# Designing a minibinder for a cupin type-2 domain protein

A flat, greasy face of β-strands offers a binder burial but little sense of direction, while the charged side chains beside it need polar partners or water. This is the problem posed by the site on a cupin type-2 domain-containing protein from Pseudomonadota. All structures and binding outcomes here are computational predictions, not experimental measurements.

Target sequence: MPISFLHSKGTEAPIKIPAIGLDLFVRMPPAASSGEFCFIETINAPGAGPPRHRHREAEIFRVIEGRYLYEADGRRFYAEAGDVVSIPGGVEHGFCNVTDKPARQYILMAPALDAAAFFTELAGVMHNGIPDQAALNAFGLKWHVEFLGPPVNSNDQPTA

Starting binder, 64 residues: MRYAYDFESMTIEEALEVVRRLADIFSDLLGIDSDEDIRVLLPFFNNAFGVPKPILERYLRERR

The two are predicted to dock like this:
């Protein structure tokens, strides 16, 4: 099945999750790739990022603007605009924006995730902040995501 | 584990065409155009799609 680009910036409202400083655009939903992958764009507020987590989907990140501190498999490293970060499925990871301005990146995930449904539901779970571990675990069971720790701290340093 | 592709049932040429297609699509969507950045995609293709490593090595050898 050929790939088509079904969504572009400028016409879609982001999914917003203030608790983790996230604005998210679904650029290609699963149907656009016959379930092979999905494509999203994120804008992350200063210091912000998701809780550390693990899932079967593999991810490729392309940093478009700013600088992030990534943590994957116990290693921490910076990535800046133009850098590509590949994180295998099943690896615990997280990241945060380490600048004082919004940062932006593209993310491709495979196999495809229904990101619109996932992040809309996560926004509900997080409407009053990051909830306790029990609530995160319940959401994670449904979506096959393990939440393993707090967000990466923007003041942490790369590992040696 | 279930992948979108069954590489064991493919000829080498069929497998190479899948890799070329995925590499072209991912490079276009991510805005990647350097050999270094393309090399980052290959472990991802192995992990996410089950592309055998010998096929990835052959793709690199032949992409030029």
């Amino acid at each position: 099945m050929p790939i088509s680009f079904l969504h572009s910036k400028g016409t879609e409202a982001p999914i917003k999750i203030p608790a983790i400083g996230l604005d998210l655009f679904v650029r290609m939903p699963p149907a656009a790739s016959s379930g092979e992958f999905c494509f999203i764009e994120t804008i992350n507020a200063p210091g912000a990022g998701p809780p550390r987590h693990r899932h079967r989907e593999a991810e490729i990140f392309r940093v478009i603007e700013g600088r992030y501190l990534y943590e994957a498999d116990g290693r921490r490293f910076y990535a800046e605009a133009g850098d590509v970060v590949s994180i295998p499925g099943g690896v615990e990871h997280g990241f945060c924006n380490v600048t004082d301005k919004p940062a932006r990146q593209y993310i491709l995930m495979a196999p495809a995730l229904d990101a619109a449904a996932f992040f809309t539901e996560l926004a509900g779970v997080m409407h009053n902040g990051i909830p306790d571990q029990a609530a995160l675990n319940a959401f994670g069971l449904k979506w096959h995501v393990e939440f393993l720790g707090p967000p990466v701290n923007s003041n942490d340093q790369p590992t040696a | 584990m279930r992948y979108a592709y069954d590489f064991e049932s493919m000829t080498i040429e069929e497998a190479l065409e899948v890799v070329r297609r995925l590499a072209d699509i991912f490079s276009d969507l991510l805005g990647i155009d350097s050999d270094e950045d393309i090399r980052v995609l290959l472990p991802f293709f192995n992990n996410a799609f089950g592309v055998p490593k010998p096929i990835l090595e052959r793709y690199l050898r032949e992409r030029r």

The binder lays two helices across the site. Every change is in the binder, and each variant is compared with the parent sequence, the best design up to that point.

## R21N/L22Y/I25W

In helix 1, Arg21 forms a salt bridge with target Glu36, Leu22 grazes the same glutamate, and Ile25 rests on target Ile3 and Phe37. The variant ranks worse.

Tyr22 hydrogen-bonds to Glu36 and Trp25 meets target Ser33 and Phe37, but the salt bridge is gone and binder Tyr5 also lets go of Glu36. One new hydrogen bond probably cannot repay those losses.

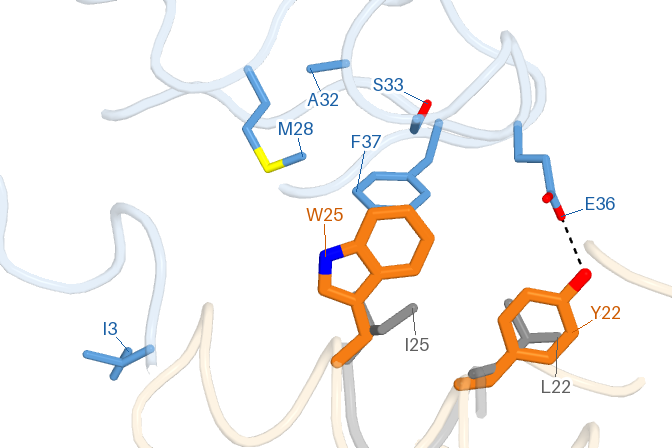
I25W and L22Y near target Ile3, Ser33, Glu36 and Phe37, with old side chains gray, new ones orange and target residues blue. In every panel, a dashed line is a polar contact in that particular model; some don't hold up in repeat predictions, and the text doesn't count them.

## L29A/L30I/D37S

Leu29 lies against target Met28, Phe37, Phe39 and Leu108. Leu30 covers target Ile60, Arg62 and Leu108, with a backbone hydrogen bond to Arg62, and Asp37 touches target Val84. Computed binding goes down sharply.

The model cannot place this binder reliably. Alanine may leave a hydrophobic gap, and β-branched isoleucine may fit the helix end poorly.

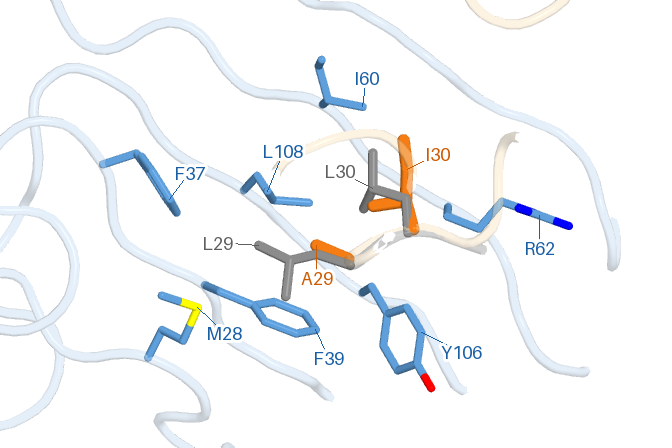
L30I and L29A beside target Met28, Phe37, Phe39, Ile60 and Arg62.

## Y5W/R21S/F44R

Tyr5, in the N-terminal loop, and Arg21 both bond to target Glu36. Phe44, in helix 2, spans target Ala58, Glu59, Ile60 and Ala110. The variant scores far below the parent sequence.

No trustworthy complex emerges. Likely costs are disrupting both partners of Glu36 and putting a charge on a largely nonpolar patch.

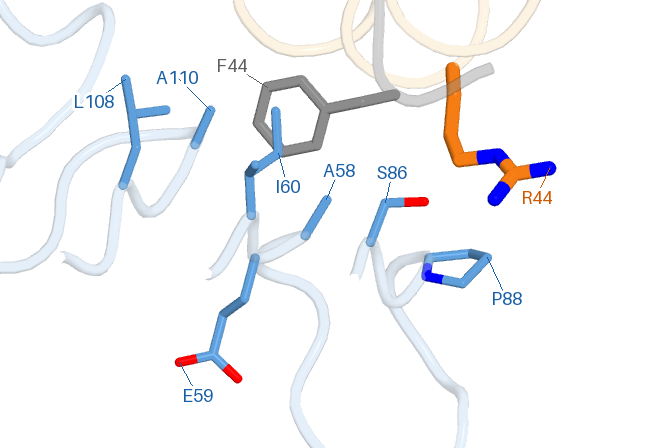
F44R among target Ala58, Glu59, Ile60 and Ala110.

## F26M/L30D/F49L

Phe26 contacts target Phe37 and Leu108, Leu30 covers target Ile60, and Phe49 meets target Glu36 and Ala110. Predicted binding is greatly reduced.

The binding mode becomes uncertain. Although target Arg62 is nearby, Asp30 would bring a carboxylate against hydrocarbon, a plausible penalty.

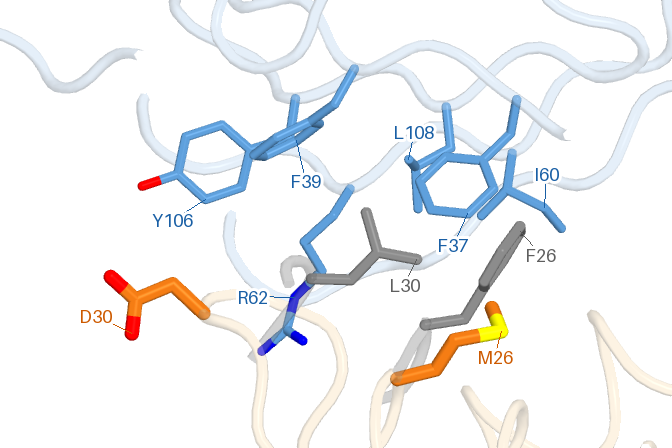
L30D and F26M, laid onto the earlier design's pose, near target Phe37, Ile60, Arg62 and Leu108.

## Y5H/L29H/L30I

Tyr5 hydrogen-bonds to target Glu36, while the two leucines cover the surface from target Met28 to Arg62. This combination is predicted to diminish binding severely.

The model settles on no clear arrangement. Polar histidine seems a poor substitute for leucine among the target's phenylalanines, though the other changes may contribute.

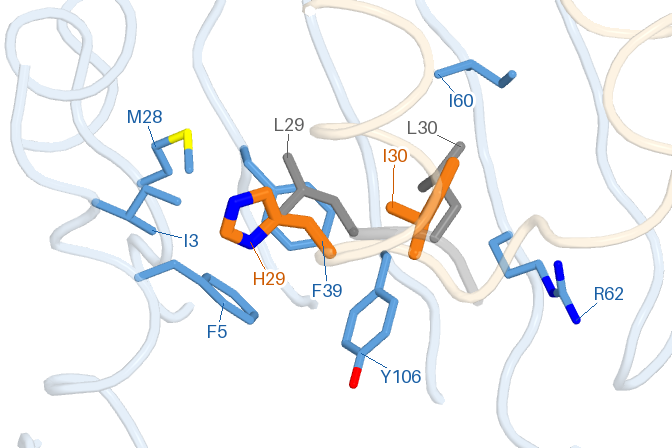
L29H and L30I near target Met28, Phe39, Ile60 and Arg62.

## Y5S/I25M/F44Q

Tyr5 reaches target Glu36, Ile25 touches target Ile3 and Phe37, and Phe44 lies across target Ala58, Ile60 and Ala110. The variant ranks much worse.

Its placement is unresolved. Serine is probably too short to stand in for tyrosine, and glutamine lacks the broad nonpolar face of Phe44.

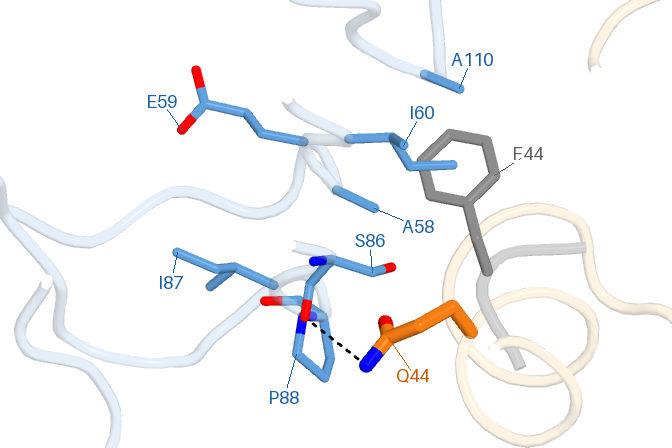
F44Q beside target Ala58, Glu59, Ile60 and Ala110.

## E8D/F26I/A48G

Glu8 has no lasting target contact, Phe26 sits on target Phe37 and Leu108, and Ala48 brushes target Ala58 and Ala110. Computed binding goes up, and this becomes the parent sequence.

Ile26 keeps Leu108, Gly48 also grazes target Pro111, and Asp8 remains free. Binder Phe44 gains Leu108 as Leu30 loses it, and binder Tyr3 hydrogen-bonds to target Arg56. Smaller side chains may let the helices settle differently, but no single change can be credited.

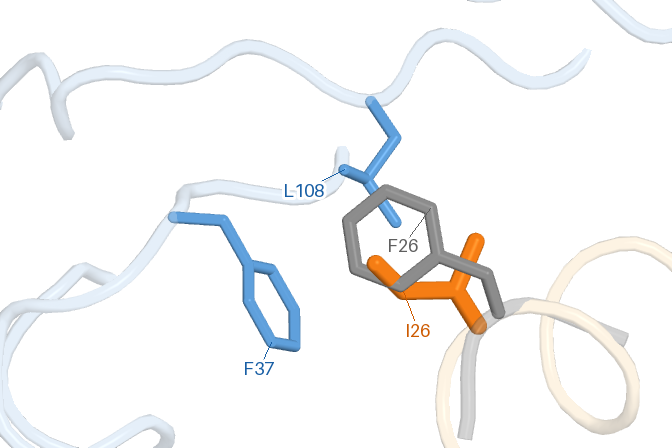
F26I next to target Phe37 and Leu108.

## M1P/A4L/I25T

Met1 touches target Arg56, Ala4 touches target Glu36, and Ile25 meets target Ile3 and Phe37. Predicted binding is improved, so all three changes carry forward.

Pro1 makes no stable contact, Leu4 stays on Glu36, and Thr25 keeps only Phe37. Binder Leu30 gains target Tyr106, while Leu29 loses Ile3. These shifts do not clearly explain the gain.

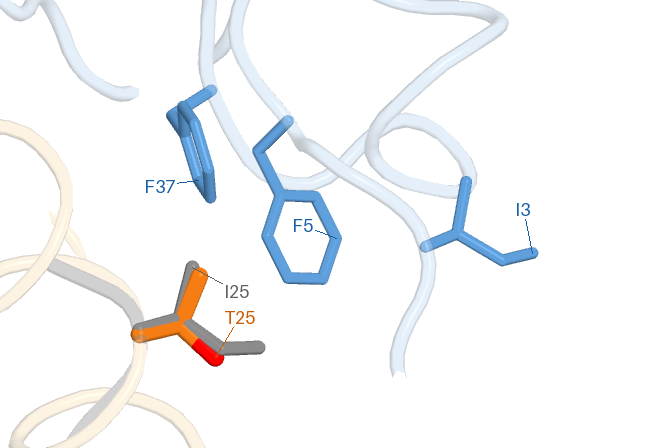
I25T near target Ile3, Phe5 and Phe37.

## D35E/R39A/N47A

In helix 2, Asp35 and Arg39 have no persistent target partners. Asn47 touches target Ala58 and Pro88 and hydrogen-bonds to the backbone of target Gly89. Predicted binding is essentially unchanged, and the parent sequence stays.

Glu35 and Ala39 remain free, and Ala47 keeps only Pro88. The lost hydrogen bond may be worth little because water can replace it.

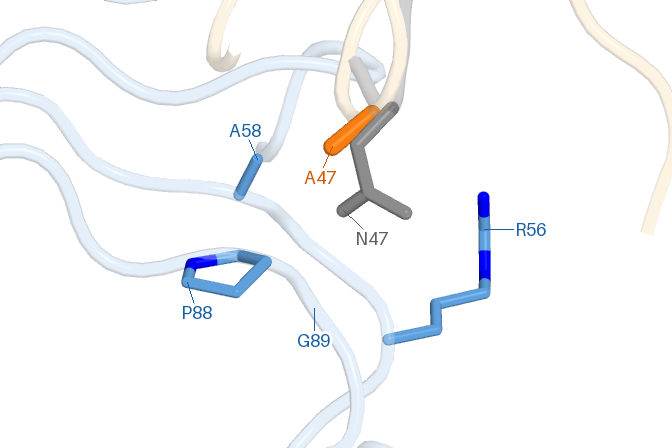
N47A beside target Ala58, Pro88 and Gly89.

## L4F/L29S

Leu4 rests on target Glu36, and Leu29 now sits among target Phe5, Met28, Phe37 and Phe39. The pair scores well below the parent sequence.

Phe4 spreads over target Ser34, Gly35 and Glu36, but Ser29 retains only Phe39. Extra loop contact apparently cannot make up for vacating the hydrophobic cluster.

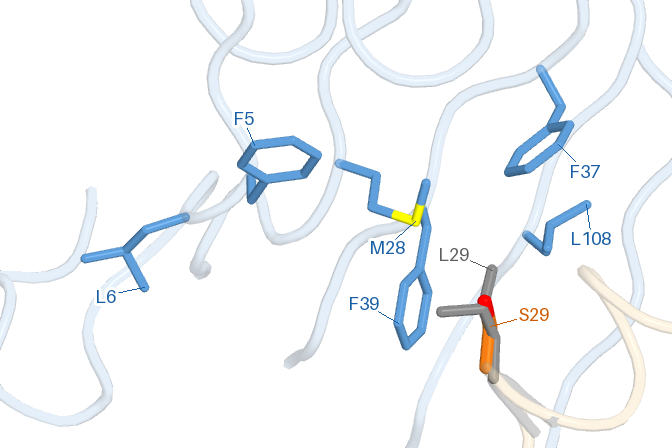
L29S among target Phe5, Met28, Phe37 and Phe39.

## L22V/I32M

Leu22 now presses on target Glu36, and Ile32, between the helices, touches target Val84. These changes are predicted to diminish binding.

Met32 keeps Val84, but the shorter Val22 only skims Glu36. Binder Asp37 and Phe49 lose target Val84 and Phe37 respectively, with some new contacts elsewhere. Looser packing around Glu36 is one possible cause.

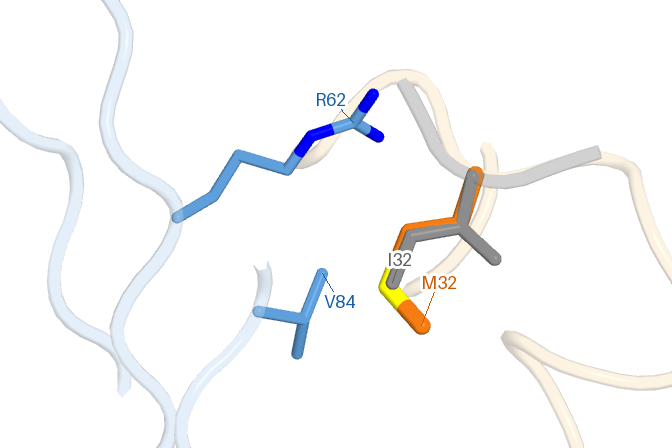
I32M near target Arg62 and Val84.

## I26K/L29R/I32Y

Ile26 contacts target Leu108, Leu29 fills the cluster around target Met28, and Ile32 meets target Val84. Computed binding goes down steeply.

No dependable pose results. Two positive charges facing nonpolar surface would probably be costly to strip of water.

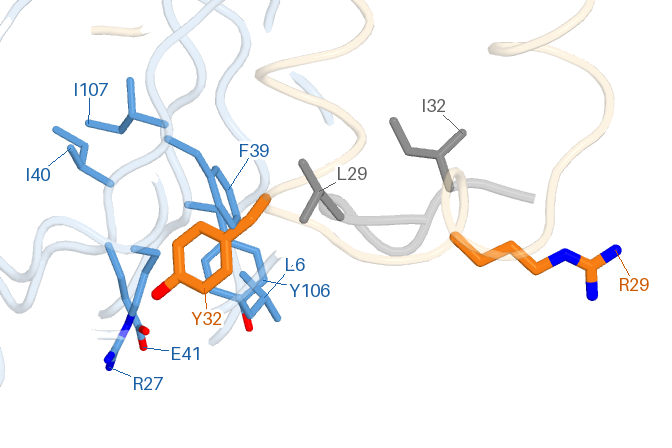
L29R and I32Y, laid onto the earlier design's pose, near target Leu6, Phe39 and Tyr106.

## S9A/N47A/R58E

Ser9 and Arg58, the latter in helix 3, stay clear of the target, while Asn47 contacts target Ala58, Pro88 and Gly89. The variant scores level with the parent sequence, which is retained.

Ala9 and Glu58 find no partners, and Ala47 again holds only Pro88. This reinforces the inference that the Gly89 hydrogen bond is dispensable.

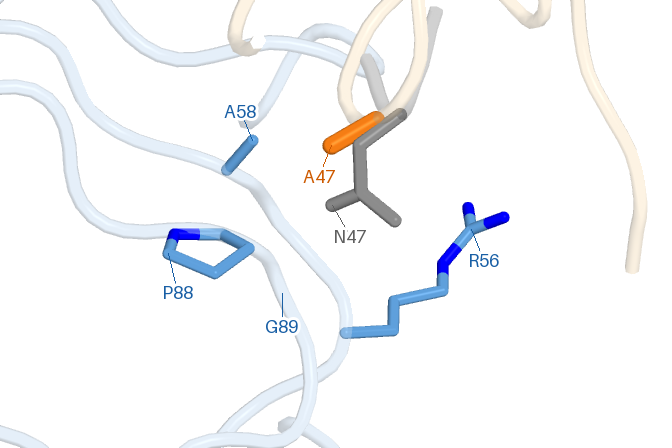
N47A near target Arg56, Ala58, Pro88 and Gly89.

## L4A/T25N/L30H

Leu4 touches target Glu36, Thr25 touches target Phe37, and Leu30 lies on target Phe39, Ile60, Arg62 and Tyr106. Predicted binding is strongly reduced.

Ala4 keeps Glu36 and Asn25 moves to target Phe5. His30 keeps the leucine's contacts and adds target Ile107 and Leu108. Touching more need not help: burying a polar ring here may cost more than it returns.

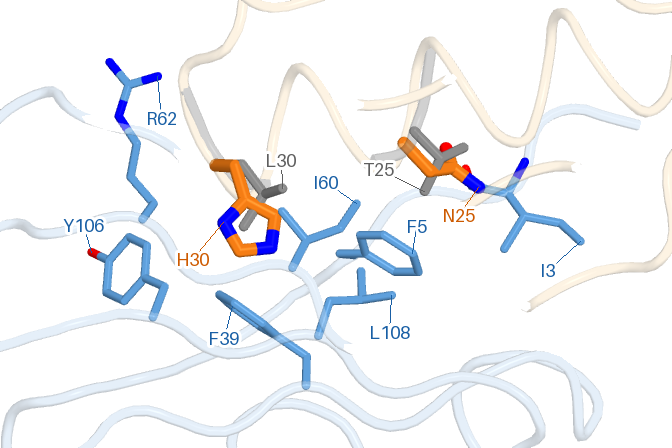
L30H and T25N near target Phe5, Phe39, Ile60, Arg62 and Tyr106.

## R21T/G48H/F49L

Arg21 pairs with target Glu36, Gly48 skims target Ala58, Ala110 and Pro111, and Phe49 meets target Glu36, Phe37 and Ala110. This set ranks far worse.

The model offers no convincing complex. Threonine cannot form the salt bridge, histidine may crowd a close approach, and leucine supplies less surface than phenylalanine.

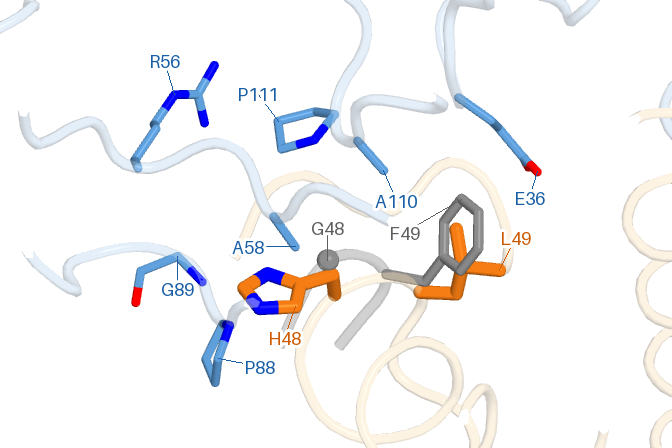
G48H and F49L near target Glu36, Ala58, Ala110 and Pro111.

## E17A/P43S

Neither Glu17 in helix 1 nor Pro43 in helix 2 holds a steady target contact. The pair is predicted to boost binding and is kept.

Ala17 stays free and Ser43 grazes target Ser86. Binder Ile26 picks up target Phe37 as Thr25 releases it, and Ile32 shifts from target Val84 to Arg62. The benefit may be indirect, since alanine favors helices and replacing proline restores a backbone NH.

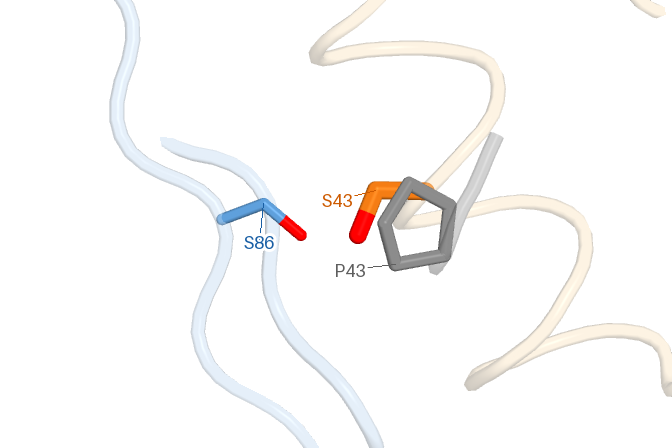
P43S beside target Ser86.

## The resulting design

The best design combines M1P/A4L/E8D/E17A/I25T/F26I/P43S/A48G. It ranks far better than the start, and its predicted interface is confident.

Final sequence: PRYLYDFDSMTIEEALAVVRRLADTISDLLGIDSDEDIRVLLSFFNNGFGVPKPILERYLRERR

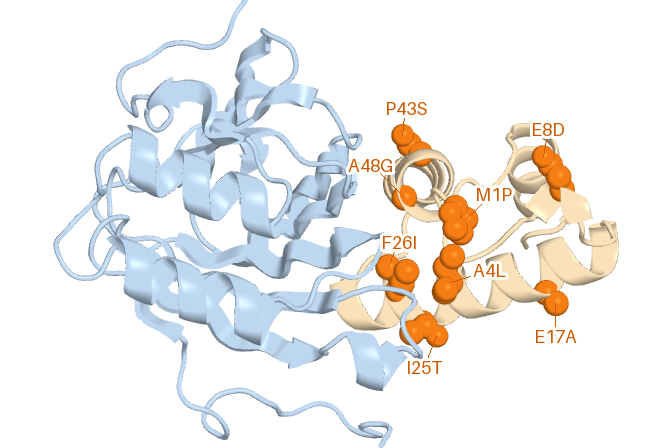
The final complex, with the target pale blue, the binder pale orange and side chains that differ from the start as orange spheres.

## What this target wants

The predictions favor a hydrophobic center: binder Leu29 against target Met28, Phe37 and Phe39, Leu30 against target Ile60 and Tyr106, and Phe44 across target Ala58, Ile60 and Ala110. Every variant replacing one of these fares much worse, though always alongside other changes. Binder Ile26, Leu41 and Phe49 extend this nonpolar surface.

Around it, they favor keeping binder Arg21 and Tyr5 as partners for target Glu36, and the backbone of Leu30 and Gly31 bonded to target Arg62. Small residues are accommodated at binder positions 25, 43 and 48, and Asn47 appears optional. Avoid charged, polar or undersized side chains in the center, even when they add contacts.